# Designing a minibinder for a Puccinia RlpA-like protein

The target is the RlpA-like protein double-psi beta-barrel domain-containing protein from Puccinia.

Target sequence: MISASPIPKHDRLERRYNGMATWFYPKVGACGDTNSKADYIVAMNHAQYGTGELCHKSVVIVNVDSGKSVVATIEDECPECDYGSLDLSPAVFQELGELKTGILPITWDWA

Starting minibinder sequence: DEEEEEKLRRFVEDLLELARELKKLRKEGIEFMPREVYRLVKKLYPRYPSVSDREFWKLFVVVFRFVMGEISDEEMERAMEKIMEEFREDQ

A model of the two together, with the target as the first chain:
């Protein structure tokens, strides 16, 4: 019988999700908290956001082009974001690139 | 080929028109977040299935920089021409 094991602990997937990152100015988020542009928060794409089960969980986000990374917390939903894509507070986005670029290619996984 | 090149050219023309409208609105005080610009640009995309997501992204960055005032209208047109030339070379 083939066992349906979880991913082995020594062989964690390096990049579970791929997509694009944009930035936005936070306000009251879908998770119920109020945030500002200086807070390290993420709006999760609609498909993965679900019904809010992911609220307050942390993610590690990597800019594919530069290799820069950042940890941030899910506090909102991005209805316009495709699966695998994220909308970032300016503070988070600026860890990865310049705001004037508008959009960055990313990978990310659970922190 | 000629049909694909004409469709790409029309897509770029639509993008230039949209970019100029957005820049005008921004000068009137309307702020656009990157995802709002992206969503408007993406509404044009289904008409042009020969344009890849990567090519679409390159064009979006040019539009956004122009709307935000980082490049001039002339610089935007030049950048679009360079991107179109890259697409043609990939054929």
């Amino acid at each position: 019988m083939i066992s349906a094991s979880p991913i082995p602990k020594h062989d964690r997937l390096e990049r579970r999700y791929n997509g694009m990152a944009t930035w936005f100015y936070p306000k009251v988020g879908a998770c119920g908290d109020t945030n500002s542009k200086a807070d390290y928060i993420v709006a999760m794409n609609h498909a993965q956001y679900g019904t809010g089960e992911l609220c307050h969980k942390s993610v590690v986000i990597v800019n594919v082009d530069s290799g820069k990374s950042v940890v941030a917390t899910i506090e909102d939903e991005c209805p316009e974001c495709d699966y695998g894509s994220l909308d970032l507070s300016p503070a988070v986005f600026q860890e990865l690139g310049e705001l004037k670029t508008g959009i960055l290619p990313i990978t990310w996984d659970w922190a | 080929d000629e049909e694909e090149e004409e469709k790409l050219r029309r897509f770029v023309e639509d993008l230039l028109e949209l970019a100029r409208e957005l820049k005008k609105l921004r000068k009137e005080g309307i702020e656009f977040m990157p995802r709002e610009v992206y969503r408007l640009v993406k509404k044009l995309y289904p008409r042009y299935p020969s344009v890849s997501d990567r090519e679409f992204w390159k064009l979006f960055v040019v539009v956004f920089r122009f709307v935000m005032g980082e490049i001039s209208d002339e610089e935007m047109e030049r950048a679009m021409e360079k991107i179109m030339e890259e697409f043609r070379e990939d054929q």

All complexes described here are models, and the binding outcomes are predicted from them rather than measured.

## The edge of binder helix 3

The first step is R65Q, in helix 3 of the binder, where the arginine only grazes target K100. Predicted affinity rises sharply, and this design becomes the reference, the best so far and the base for further mutations. Q65 also just grazes K100, while binder F60 gains contact with target G102. Removing a positive charge beside a lysine may relieve repulsion.

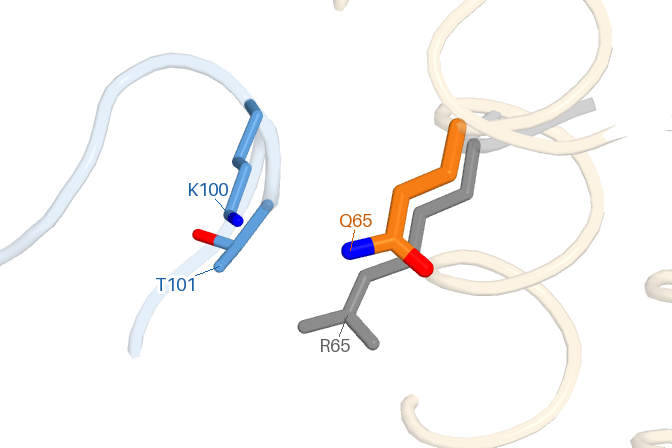
R65Q near target K100 and T101, with the old side chain in gray, the new one in orange and target residues in blue. In every panel, a dashed line is a polar contact in that particular model; the text goes by what most predictions agree on, which may be fewer bonds.

## The contact faces of helices 2 and 3

Y38S/R39K changes neighbors in helix 2. Binder Y38 rests against target M20 and I103, and R39 forms a salt bridge with target E80. The pair is inferior by the score and is dropped. S38 has no stable contact, and K39 touches E80 without the bridge. Either loss could be responsible.

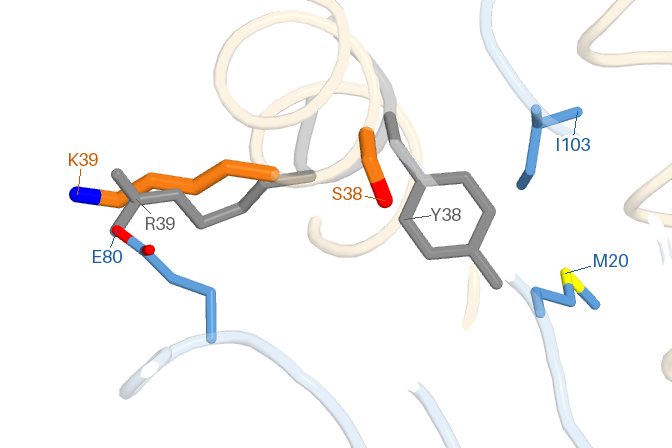
Y38S/R39K with target M20, E80 and I103.

Next comes F60L/F64Y in helix 3. Binder F60 lies against target G102 and I103, while F64 covers W23, K100, T101 and G102. This variant is expected to be a much weaker binder, so the reference stays. L60 retains only I103, and Y64 only T101 and G102. Binder Y38 trades I103 for a hydrogen bond to target D82, and F56 reaches target M20. Poorer packing around G102 may be the cost, but the two mutations cannot be separated.

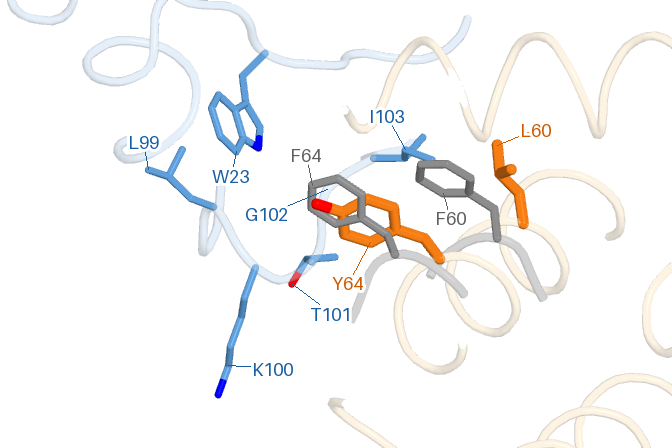
F60L/F64Y with target W23 and L99 through I103.

In E31I/R54K, the binder's loop residue E31 starts out brushing target Y25, and R54 in helix 3 pairs with target D65. Predicted affinity falls, and neither mutation is kept. Both new residues lack a lasting contact, and binder W57 loses target M20. The broken salt bridge is the most visible change, but that does not make it the cause.

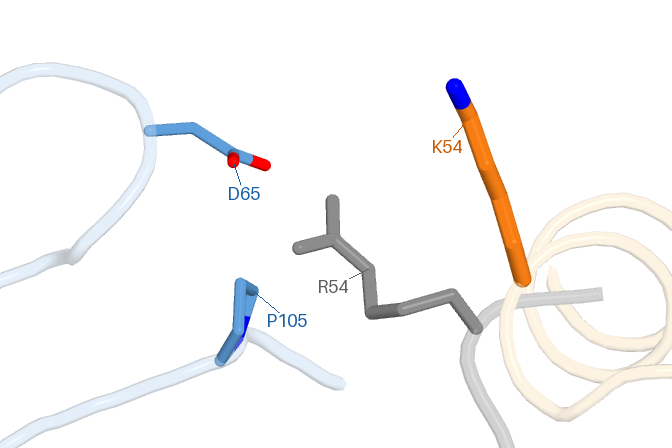
R54K with target D65 and P105.

D53L replaces a helix 3 aspartate that has no consistent contact with the target. The design is superior by the score and becomes the reference. L53 makes no such contact either, and binder Y38 loses target I103, so the contacts do not explain the gain. Leucine favors helices more than aspartate does and might stabilize the binder itself.

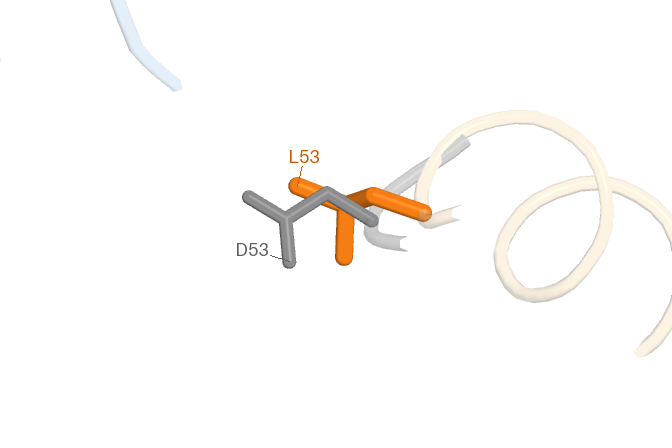
D53L, with no target residue close enough to be drawn.

## Helix 2 and the loop before it

R39K now appears alone, at the binder arginine that bridges to target E80. A weaker binder is expected, and the arginine stays. K39 both touches E80 and preserves the salt bridge, so charge alone does not account for the difference. Arginine's broad guanidinium group may meet the carboxylate with better geometry.

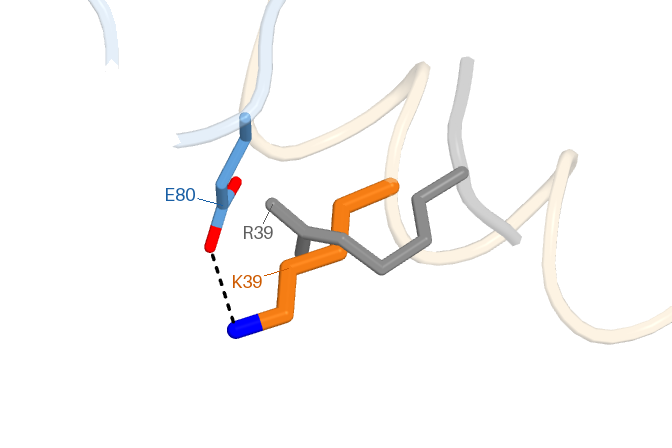
R39K with target E80.

Y38H alters the binder tyrosine, which in this reference leans on target M20. Predicted affinity falls steeply, and the mutation is discarded. The binder can no longer be placed reliably, so there are no new contacts to interpret. A smaller, more polar ring may be a poor partner for methionine.

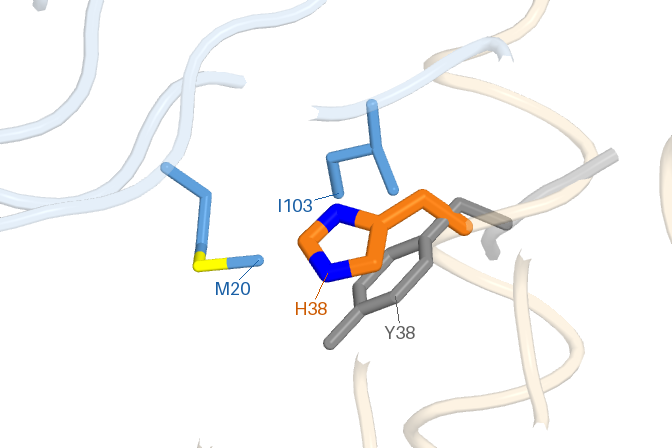
Y38H with target M20 and I103.

Y38F removes only the hydroxyl from that same tyrosine beside target M20. By the score it is inferior, and Y38 is retained. F38 contacts target I103 instead of M20. The hydroxyl may help position the ring, which would fit the poorer showing of all the replacements: serine and histidine also lack tyrosine's combination of a large ring and a polar tip.

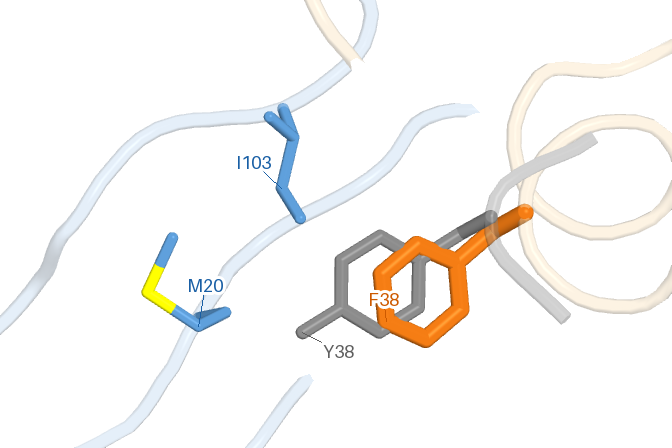
Y38F with target M20 and I103.

M33D lies in the binder loop leading into helix 2, where methionine nestles against target W23 and Y25. The result is expected to be a far weaker binder and is set aside. The model finds no dependable binding arrangement. A short, charged side chain probably pays to shed water beside these aromatic rings and gets little packing in return.

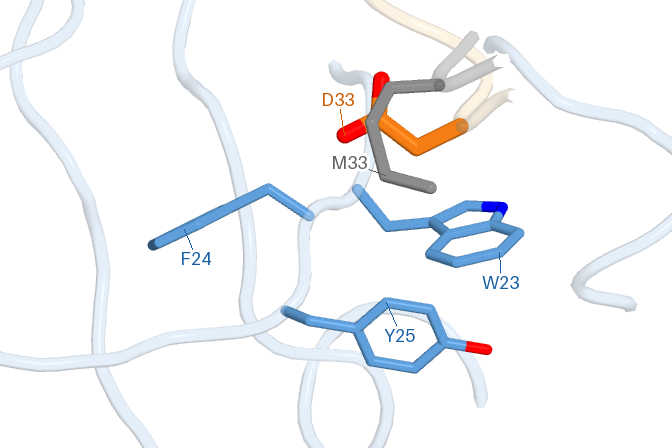
M33D with target W23, F24 and Y25.

## Across both helices

R39Y/F60I changes the binder's salt bridge partner for target E80 and its ring against target G102 and I103. Predicted affinity falls a long way, leaving the reference in place. Y39 touches E80, C81 and D82 and hydrogen bonds to the D82 backbone, while I60 keeps only I103. Elsewhere, binder Y38 gains target I103 and W57 gains D65, but F64 loses W23. The added contacts apparently cannot offset the lost charge pair, the altered helix 3 packing, or both.

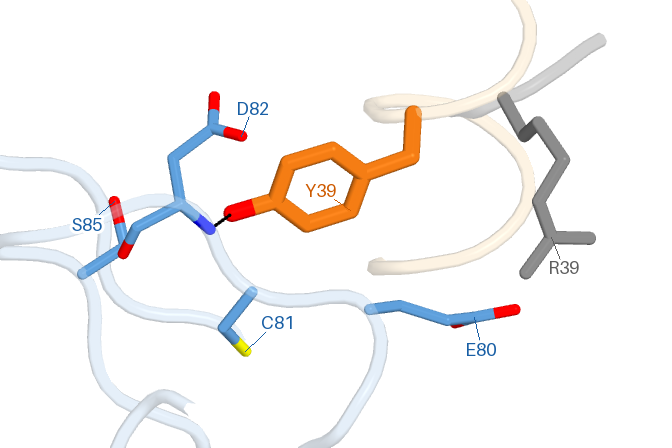
R39Y with target E80, C81, D82 and S85.

The next step is R35L/V61S. In helix 2, binder R35 hydrogen bonds to target T22 and lies against T22, C78 and C81; in helix 3, V61 contacts T101 and I103. A stronger binder is expected, and this becomes the reference. L35 sits against T22 and D87, and S61 hydrogen bonds to the T101 backbone. Binder Y38, W57 and Q65 also pick up target I103, G19 and T101, respectively. Smaller side chains may let the helices settle closer, though the gain can only be assigned to the pair.

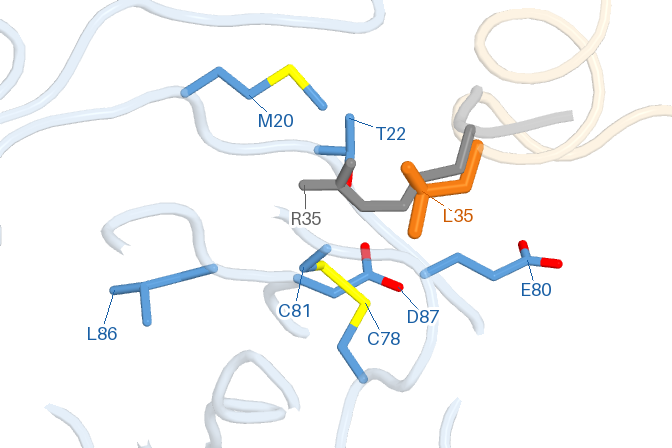
R35L with target M20, T22, C78, E80, C81 and D87.

F60W/S61A changes the binder ring on target G102 and I103 together with the serine bonded to T101. The design is far inferior by the score and is not kept. W60 touches the same residues as before, but A61 has no hydroxyl and scarcely reaches T101. Binder Y38 loses target M20, and R54 loses both its D65 salt bridge and its contact with P105. The bulkier ring may displace the helix, and the missing hydrogen bond may also contribute.

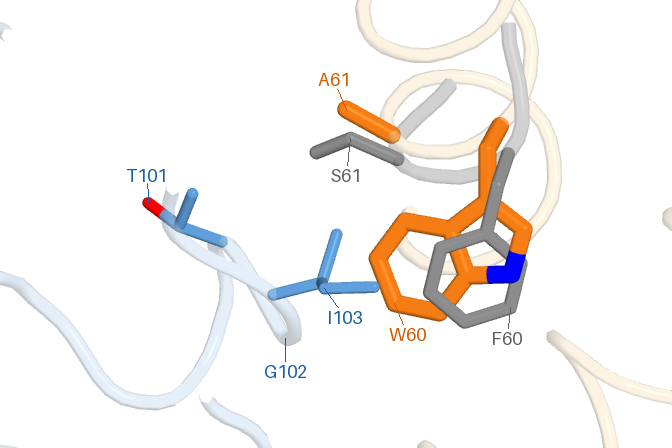
F60W/S61A with target T101, G102 and I103.

M33V/R39K returns to the binder methionine on target W23 and Y25 and the arginine paired with E80. Predicted affinity is essentially unchanged, and the reference stands. V33 holds only Y25, while K39 maintains the salt bridge. A smaller nonpolar residue thus seems tolerable at position 33. R39K alone was unfavorable earlier, so either valine compensates or the newer reference is more forgiving.

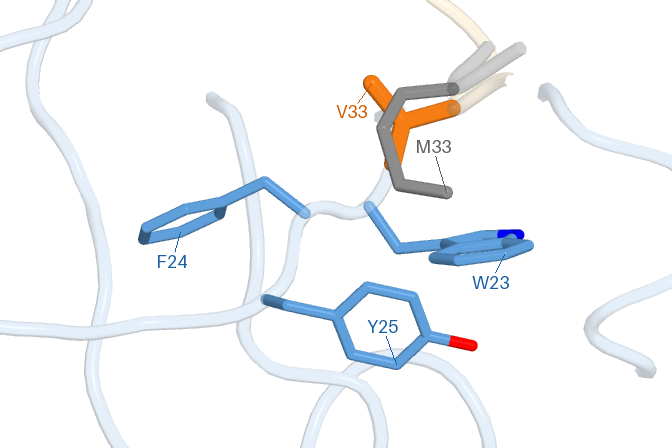
M33V with target W23, F24 and Y25.

## Helix 3 and its surroundings

In F60Y/Q65F, binder F60 starts against target G102 and I103, and Q65 against K100 and T101. The variant is expected to bind much more weakly and is dropped. Both new rings touch the same target residues as their predecessors, so the contacts offer no explanation. Crowding or a buried hydroxyl is possible.

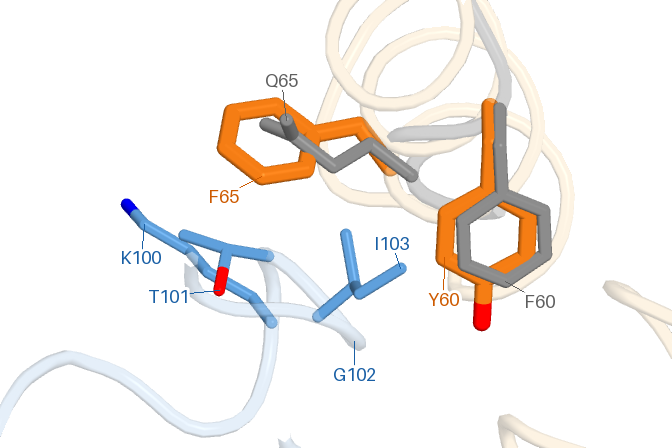
F60Y/Q65F with target K100 through I103.

Y45Q/F60A combines a mutation in helix 2, where binder Y45 has no regular target contact, with another at the ring on target G102 and I103. Predicted affinity rises, making this the reference. Q45 remains away from the target, and A60 only skims I103. Binder Y38 and W57 lose I103, but L35 gains target E80 and C81. Removing the ring may let the binder shift toward those residues, although Y45Q could contribute too. Evidently the predictions do not require a large residue at position 60.

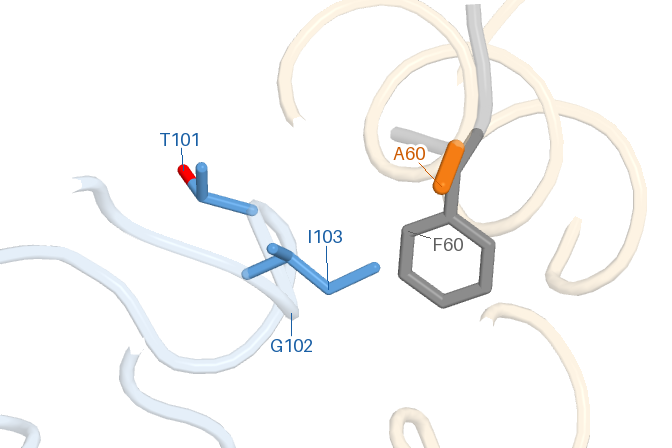
F60A with target T101, G102 and I103.

F64E/Q65Y replaces the binder phenylalanine on target K100 and G102 and the glutamine on T101. It proves far inferior by the score, and the reference is retained. No trustworthy placement of the binder emerges. Glutamate might seem a good match for K100, but it gives up a flat, nonpolar face that probably suits the exposed backbone at glycine. A bulky ring at position 65 may add to the problem.

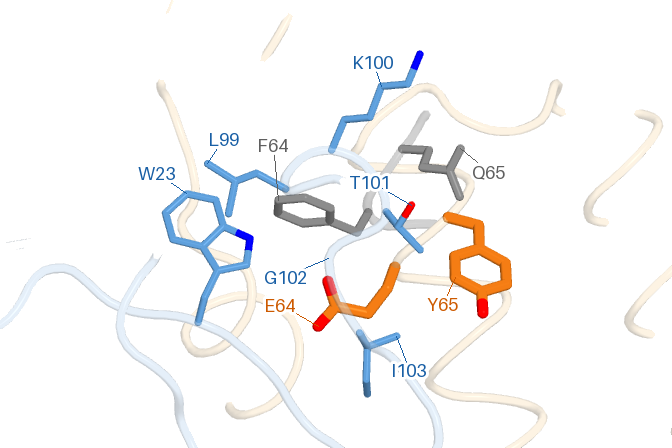
F64E/Q65Y with target W23 and L99 through I103.

R54Q removes the binder charge that pairs with target D65. The score shows no real difference, so R54 stays. Q54 has no persistent contact, suggesting that this salt bridge contributes little. The earlier setback with E31I/R54K may therefore have come from E31I, or from something particular to lysine.

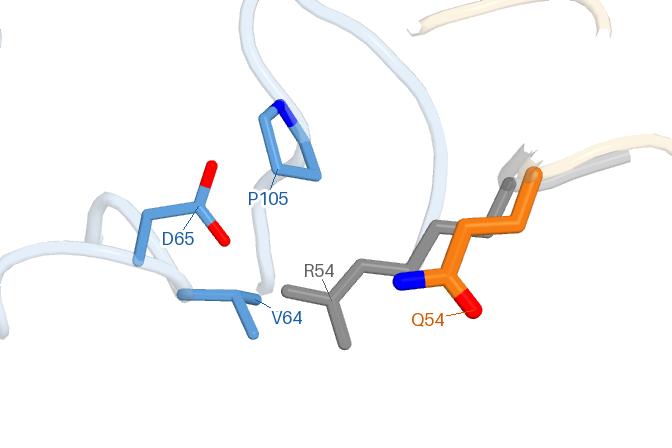
R54Q with target V64, D65 and P105.

## The assembled interface

The best design overall is the reference established by Y45Q/F60A, which carries R35L/Y45Q/D53L/F60A/V61S/R65Q. It is far superior to the start by the score, and its interface is modeled with confidence.

Final sequence: DEEEEEKLRRFVEDLLELARELKKLRKEGIEFMPLEVYRLVKKLQPRYPSVSLREFWKLASVVFQFVMGEISDEEMERAMEKIMEEFREDQ

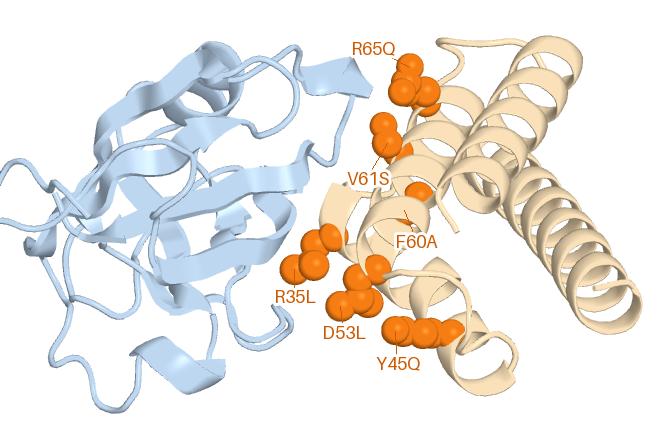
The final complex, with the target in pale blue, the binder in pale orange and side chains that differ from the start as orange spheres.

The predictions favor a binder that covers the target's M20 to Y25 stretch with largely nonpolar side chains. Binder position 33 suits methionine, or possibly valine, against the target's aromatic rings, and position 38 prefers tyrosine beside M20. Binder P34 and W57 fill out this surface, though neither was varied. Toward the target's acidic patch, binder L35 lies against T22, E80 and C81, R39 pairs with E80, and the untested K42 pairs with D82. The salt bridge from binder R54 to target D65 appears optional.

Along target K100 to I103, the favored binder arrangement is phenylalanine at 64, a serine at 61 that bonds to the T101 backbone, neutral glutamine at 65 and room for alanine at 60. Of these, only Q65 was tested on its own.

The predictions argue against aspartate at binder position 33, replacing Y38, and arginine at 65. With less certainty, because the mutations came in pairs, they also disfavor losing the positive charge at 39, replacing F64, and placing rings larger than phenylalanine at 60 or aromatic residues at 65.